# Substitutions in a minibinder against a Halarchaeum SprT-like protein

The target is a SprT-like domain-containing protein from Halarchaeum.

Target sequence: MRLTDAAVLRGWMAYETRRAAETTPLDVDPALVSHAVSSRAKRRAGACRHTPLPDGEIGVRPDWDAHPAIHRETTVTLAARAAESFDEATLRGVLSHELLHVEQVQAYGVTDHGPAFRERAAALDVPLTCPSFAEPAYRLRCAGCDAVVGRRYRRCPSVETPERYHTNCCDAPLAVEDCR

Starting binder sequence: MLSREEKLAKARLVADAIIEKIEAEEIEDYDENDLDADDVVHALEEMGIRVSMKDARSIRKLAKELIKEYFERQGGHFHYREDDDEDEGDNFRV

Structure prediction before any mutation:
Amino acid sequence: MRLTDAAVLRGWMAYETRRAAETTPLDVDPALVSHAVSSRAKRRAGACRHTPLPDGEIGVRPDWDAHPAIHRETTVTLAARAAESFDEATLRGVLSHELLHVEQVQAYGVTDHGPAFRERAAALDVPLTCPSFAEPAYRLRCAGCDAVVGRRYRRCPSVETPERYHTNCCDAPLAVEDCR
Amino acid sequence: MLSREEKLAKARLVADAIIEKIEAEEIEDYDENDLDADDVVHALEEMGIRVSMKDARSIRKLAKELIKEYFERQGGHFHYREDDDEDEGDNFRV
């Protein structure tokens, strides 16, 4: 509940980033990490954005003196909707996952989900996935039997022109339920 | 009904159309997991290409990967959410 305010969430992210860097084996300089909150993300719980180092390779440490500092800088973003849905421990898991990508950026200038990343995540007890937090904006129902035949998270062709589609169960039109 | 090569070619068309809109700022904060089979059918229809909903589901999966690759090249990196590659929730057709 407390983390549902964007400014509070951003502060929590900054605090947790520093704590992780100071108290765990995570090798991250928190001074190079910016934090943001996305009010519009619906299915993506977190992101780590960076400017990839051209020709960068996982496992290969660049001569950072020869490269612009921007290639070590990251912005970590969490979805406001994820903070509304997840408990703090789950949300910390999302943040920790993105911080492993920060570690990759600061070490190599690039990121991936390869074997070394997966081993590092396991070693630090960091999750590779998170639970769903999205609530549908619309349910698509069969006009014949009222069964749910689809879910949508934004306006799309099946929501805008439902008469163009037919259910497999009853060969009936779609009925759109607005869940917002 | 469509071969893998045909599906991939159509997936490229769909992905490129979406990327073009992202670059033109017509779509904000796009998540490739928001691409559904009816979006694929609609996008190809605007190009004069008709596909079944079944083929569109296959094309959707390929197009999602192409858009994900685009974001990775642009310096965006994203936490995986719940895996929804098994699109068994939709029970309708064009």

All structures are computer models, and every effect on binding is predicted from them rather than measured.

## D31Q

In the starting design, the first parent, loop residue D31 lies against target R44. The D31Q mutant is expected to bind about as well as the parent. Glutamine also rests on R44, suggesting that this contact needs no negative charge. The parent is kept.

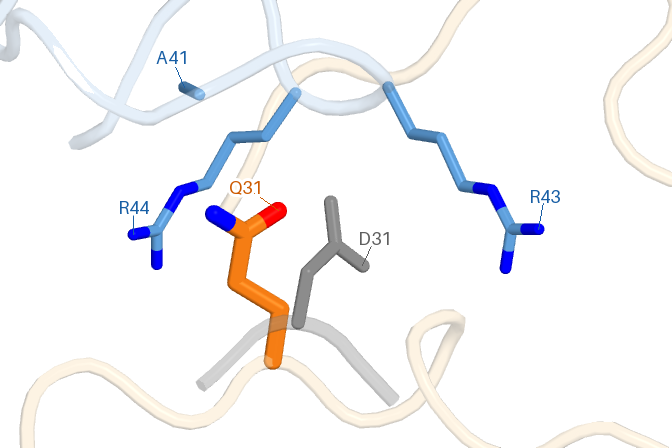
D31Q beside target A41, R43 and R44, with the old side chain gray, the new one orange and target residues blue. Throughout, dashed lines are the polar contacts of just the one model drawn; a bond that most other predictions lack is treated as absent in the text.

## Y30R, D38T and D90N

The backbone of binder Y30 hydrogen-bonds to target R44, and D38 and D90 form salt bridges with target R152. D38 also hydrogen-bonds to target S158 and contacts P157 and Y165. Versus the parent, the Y30R/D38T/D90N mutant is predicted to bind far worse. No reliable pose emerges. Removing acidic partners of R152 may contribute, but the substitutions cannot be separated.

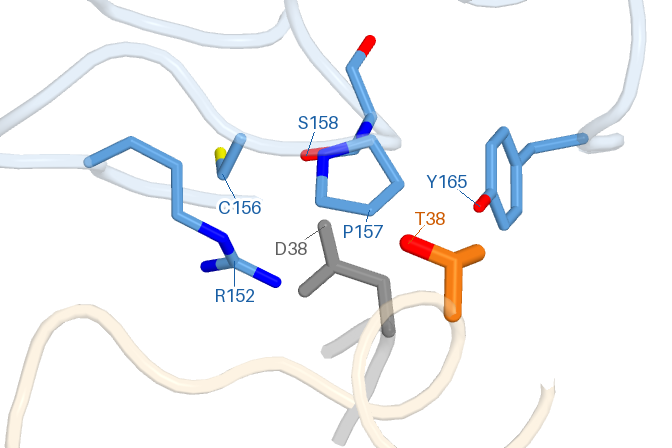
D38T, overlaid on the parent's pose, near target R152, P157, S158 and Y165.

## E45P

E45, in the binder's second helix, pairs with target R164. Swapped into the parent, E45P impairs predicted binding. The complex cannot be modelled with confidence; proline cannot form the salt bridge and probably distorts the helix.

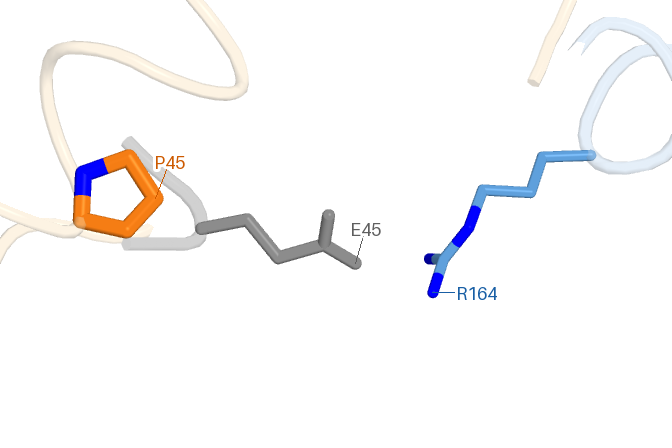
E45P beside target R164.

## E28W

Binder loop residue E28 forms a salt bridge with target R40. After E28W, the binder is predicted to bind much as before, and the parent stays. Tryptophan settles against target R49, while binder D29 pairs with R40, perhaps compensating.

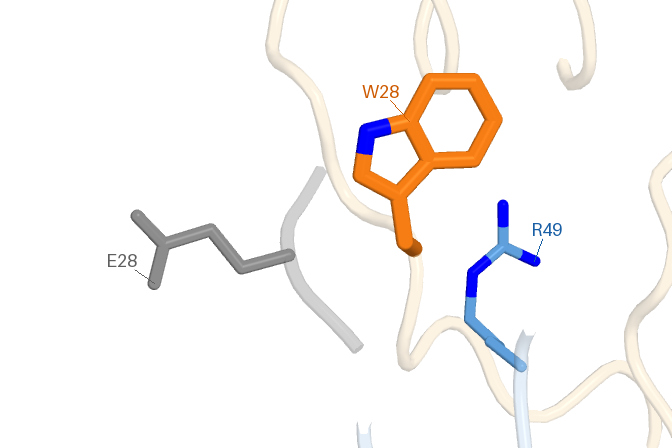
E28W beside target R49, with the parent overlaid on the new pose.

## D38E and H79F

Binder D38 bonds with target R152 and S158. Binder H79, in the strand, pairs with the backbone of target G46, hydrogen-bonds to H97 and E98, and contacts target V94, T129 and C130. The computed outcome of D38E with H79F is a loss of binding. There is no dependable pose to explain it, though the longer glutamate may fit poorly among the partners of D38.

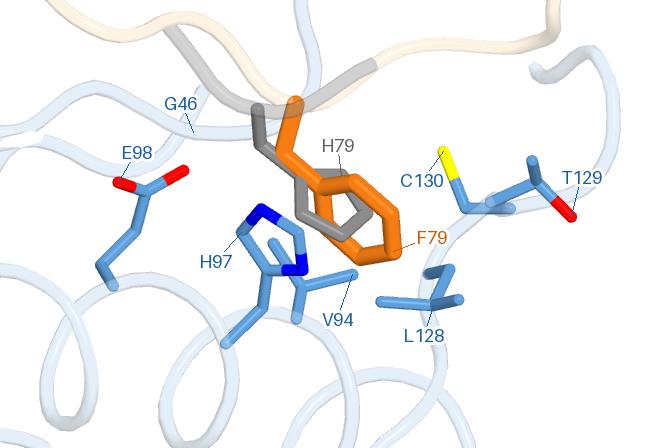
H79F among target G46, V94, H97, T129 and C130.

## R81G and E86P

Binder loop residue R81 contacts target R43, R44 and C130, hydrogen-bonding to the R43 backbone while sitting near its positive charge. Binder E86 has no lasting contact. With R81G and E86P, the complex is expected to form more readily, and this mutant becomes the parent.

G81 only grazes the target, P86 lies against target R43, R151 and Y153, and binder Y80 gains a hydrogen bond to R44. Relief of charge repulsion, the proline's packing, or both could account for the gain.

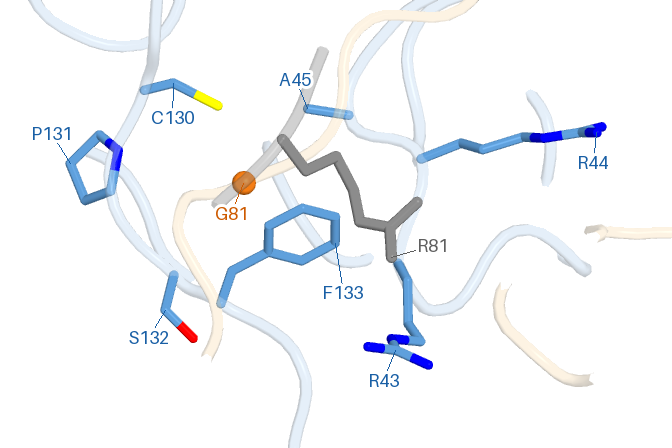
R81G near target R43, R44 and C130 to F133.

## D31Y, F71D and G75L

Binder D31 rests on target R44, which F71 in the third helix brushes, and binder G75 pairs with the backbone of target H50. The D31Y/F71D/G75L mutant is expected to bind far less tightly than the parent. Its pose is uncertain. Leucine might hinder the turn into the strand, or aspartate unsettle the helix, but no single substitution can be blamed.

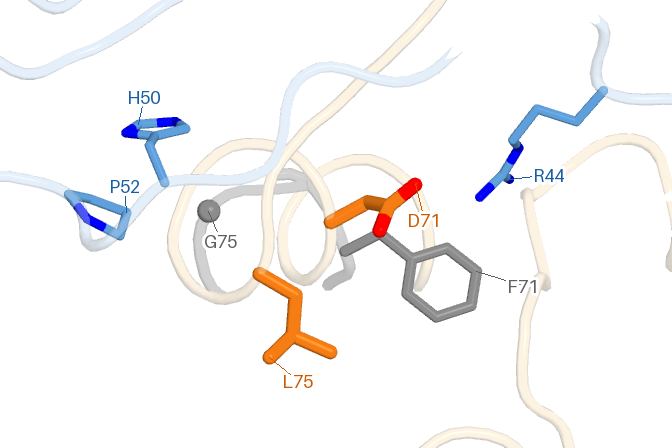
G75L and F71D near target R44, H50 and P52.

## G76R

G76, in the binder's strand, makes only faint contact with target C48 and R49. Versus the parent, G76R is predicted to bind better, and it is carried forward. The arginine lies against R49, and binder D31 replaces D29 in a salt bridge with target R44. The added packing may outweigh the new positive charge near R44.

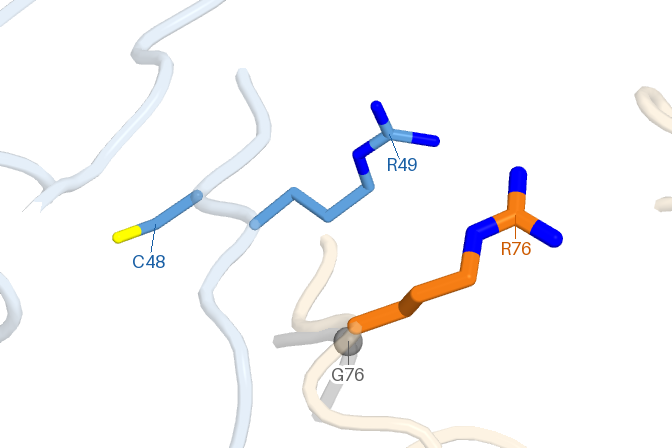
G76R beside target C48 and R49.

## D31G, D39E and K64R

Binder D31 pairs with target R44, and helical D39 with target R154; binder K64 has no regular partner. Introduced into the parent, D31G, D39E and K64R leave predicted binding about the same and are not retained. G31 nearly loses R44, E39 shifts onto target C156 and P157, and R64 stays free. Binder D29 regains R44, suggesting that the loop's acidic residues can cover for one another.

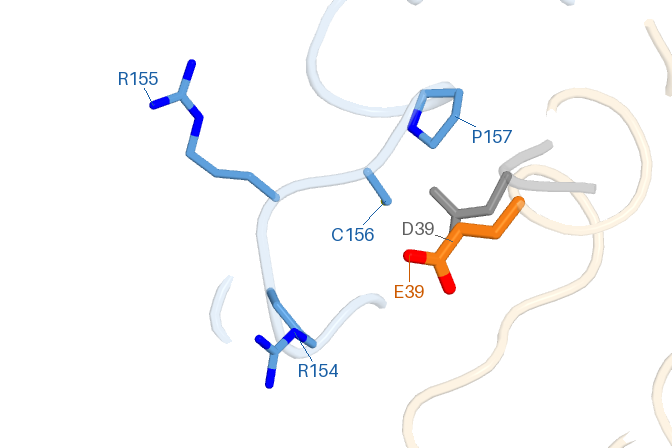
D39E near target R154, R155, C156 and P157.

## H79F

In this parent, H79 pairs with the backbone of target A45 and G46 and contacts target V94, H97 and T129. After H79F alone, the binder is expected to bind as before, so the parent stands. Phenylalanine keeps these contacts and also reaches target L128 and C130. Either ring appears to fit, pointing to D38E as the likelier cause of the earlier D38E/H79F loss.

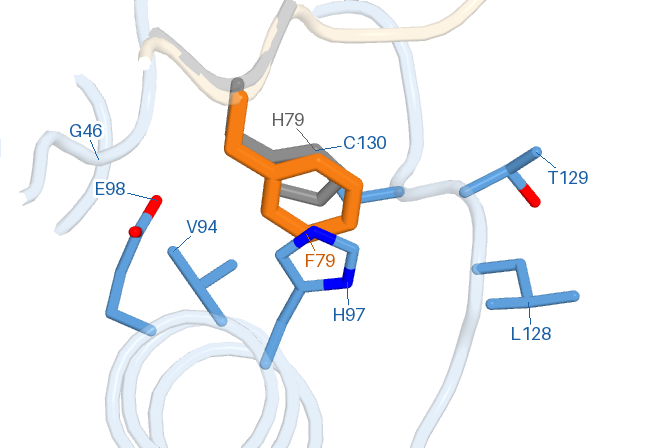
H79F among target V94, H97, L128, T129 and C130.

## V94Q

The binder's own V94, its last residue, sits against target Y165. The predicted outcome of V94Q is a large loss of binding. Glutamine still touches Y165, so the contacts alone do not explain this. A polar amide may suit the aromatic surface less well than a hydrophobic side chain does.

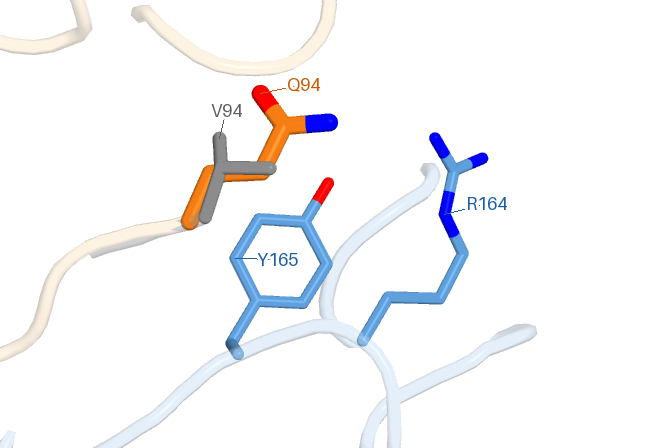
Binder V94Q beside target R164 and Y165.

## L35F

Binder loop residue L35 scarcely reaches target R154. With L35F, the complex is expected to form less readily. Phenylalanine is just as peripheral, but binder D31 gives up target R44 to D29, and binder R60 approaches the like charge of target R43. The bulkier ring may act indirectly by reshaping the loop.

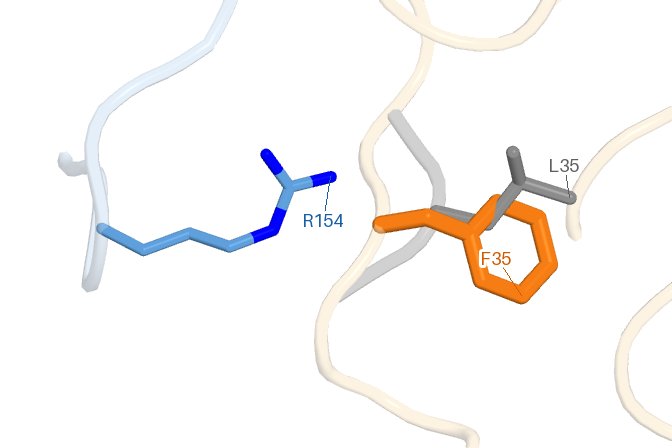
L35F near target R154.

## F71N, H79F and P86A

Binder F71 brushes target R44, binder H79 sits by target H97, and binder P86 now only skims target R43 and Y153. The F71N/H79F/P86A mutant is expected to bind about as well as the parent, which is kept. N71 and A86 make no lasting contact, while F79 again reaches target L128 and C130. Proline thus seems dispensable, hinting that R81G mattered more in the earlier pair, though it is never tested alone.

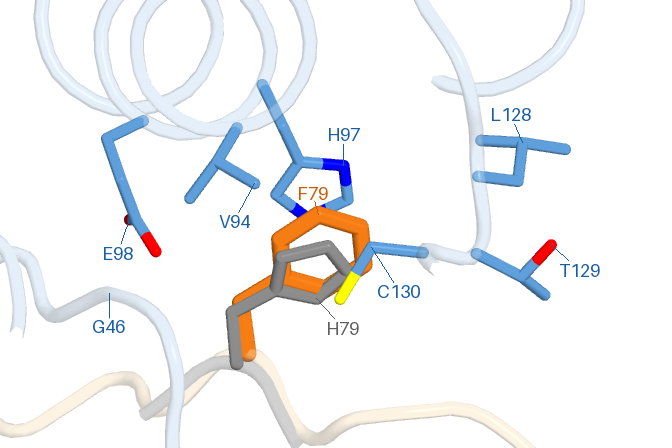
H79F near target G46, H97, L128 and C130.

## N91D

N91, in the binder's tail, pairs with the backbones of target V149 and N168, rests on V149 and makes a further hydrogen bond to N168. Versus the parent, N91D is predicted to bind about equally well and is not adopted. Aspartate preserves these contacts, probably because it has a similar shape and much of the interaction runs through the backbone.

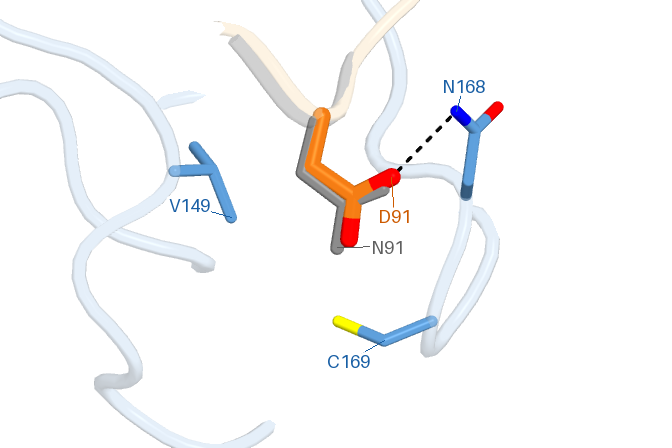
N91D beside target V149, N168 and C169.

## D38E, H79F and D84G

Binder D38 bonds with target R152 and S158, binder H79 contacts target H97, and the backbone of binder D84 hydrogen-bonds to target R43. Swapped into the parent, D38E, H79F and D84G weaken modelled binding. F79 sits as before, but G84 hardly meets R43, and E38 loses the salt bridge and hydrogen bonds. Since H79F alone is neutral and both D38E mutants fare worse, glutamate's extra length is the likely problem, although D84G may contribute.

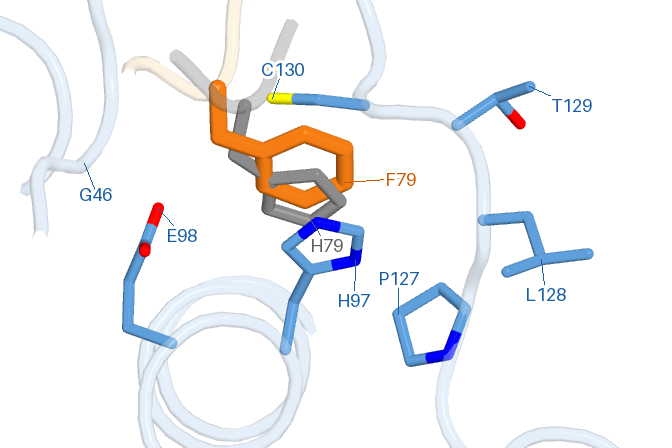
H79F near target G46, H97, E98 and P127 to C130.

## D36A, H79F and V94L

Binder loop residue D36 forms a salt bridge with target R152, while binder H79 and V94 contact target H97 and Y165, respectively. After D36A, H79F and V94L, the binder is predicted to bind more tightly, and all three are kept.

A36 still rests on R152 without the salt bridge, F79 adds target L128 and C130, and L94 spans target R164 and Y165. Binder D39 also gains contact with target C156, and the backbone of binder D85 bonds to target R151. A benefit from leucine's larger hydrophobic surface would fit the V94Q result, but its share is not isolated.

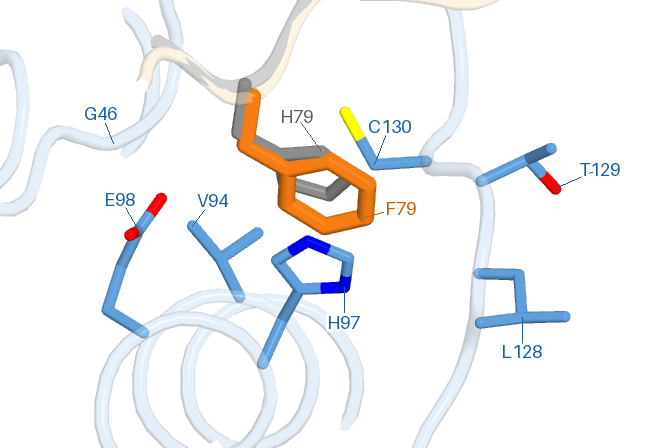
H79F among target G46, V94, H97, L128 and C130.

## The resulting design and the target's preferences

The last mutant is the best overall. It carries D36A, G76R, H79F, R81G, E86P and V94L, has a confidently modelled interface, and is predicted to bind far better than the start.

Final sequence: MLSREEKLAKARLVADAIIEKIEAEEIEDYDENDLAADDVVHALEEMGIRVSMKDARSIRKLAKELIKEYFERQGRHFFYGEDDDPDEGDNFRL

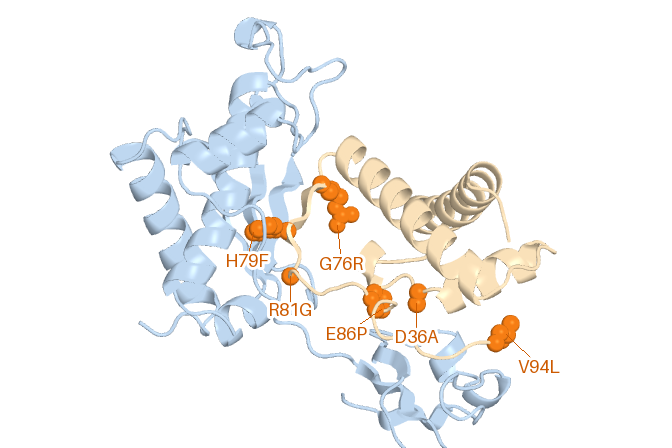
The final complex, with the target pale blue, the binder pale orange and side chains that differ from the start as orange spheres.

The predictions favor acidic binder residues facing the target's arginines: the loop from 29 to 34 meets R40, R43 and R44, and the second helix meets R152, R154 and R164. Individual charges at binder positions 28, 31 and 36 appear expendable, whereas the short aspartate at 38 is best preserved.

They also favor backbone pairing of binder residues 75 to 79 with target A45 to H50, with arginine over glycine at 76 and either histidine or phenylalanine at 79. In the binder's tail, position 91 accepts asparagine or aspartate, F92 lies among target L140, V149, Y165 and L174, and position 94 does best with a hydrophobic side chain against Y165.

The models disfavor proline at binder position 45, phenylalanine at 35 and glutamine at 94. On evidence from combined substitutions only, they also argue against a positive charge at 81 beside target R43, and against making D31Y, F71D and G75L together.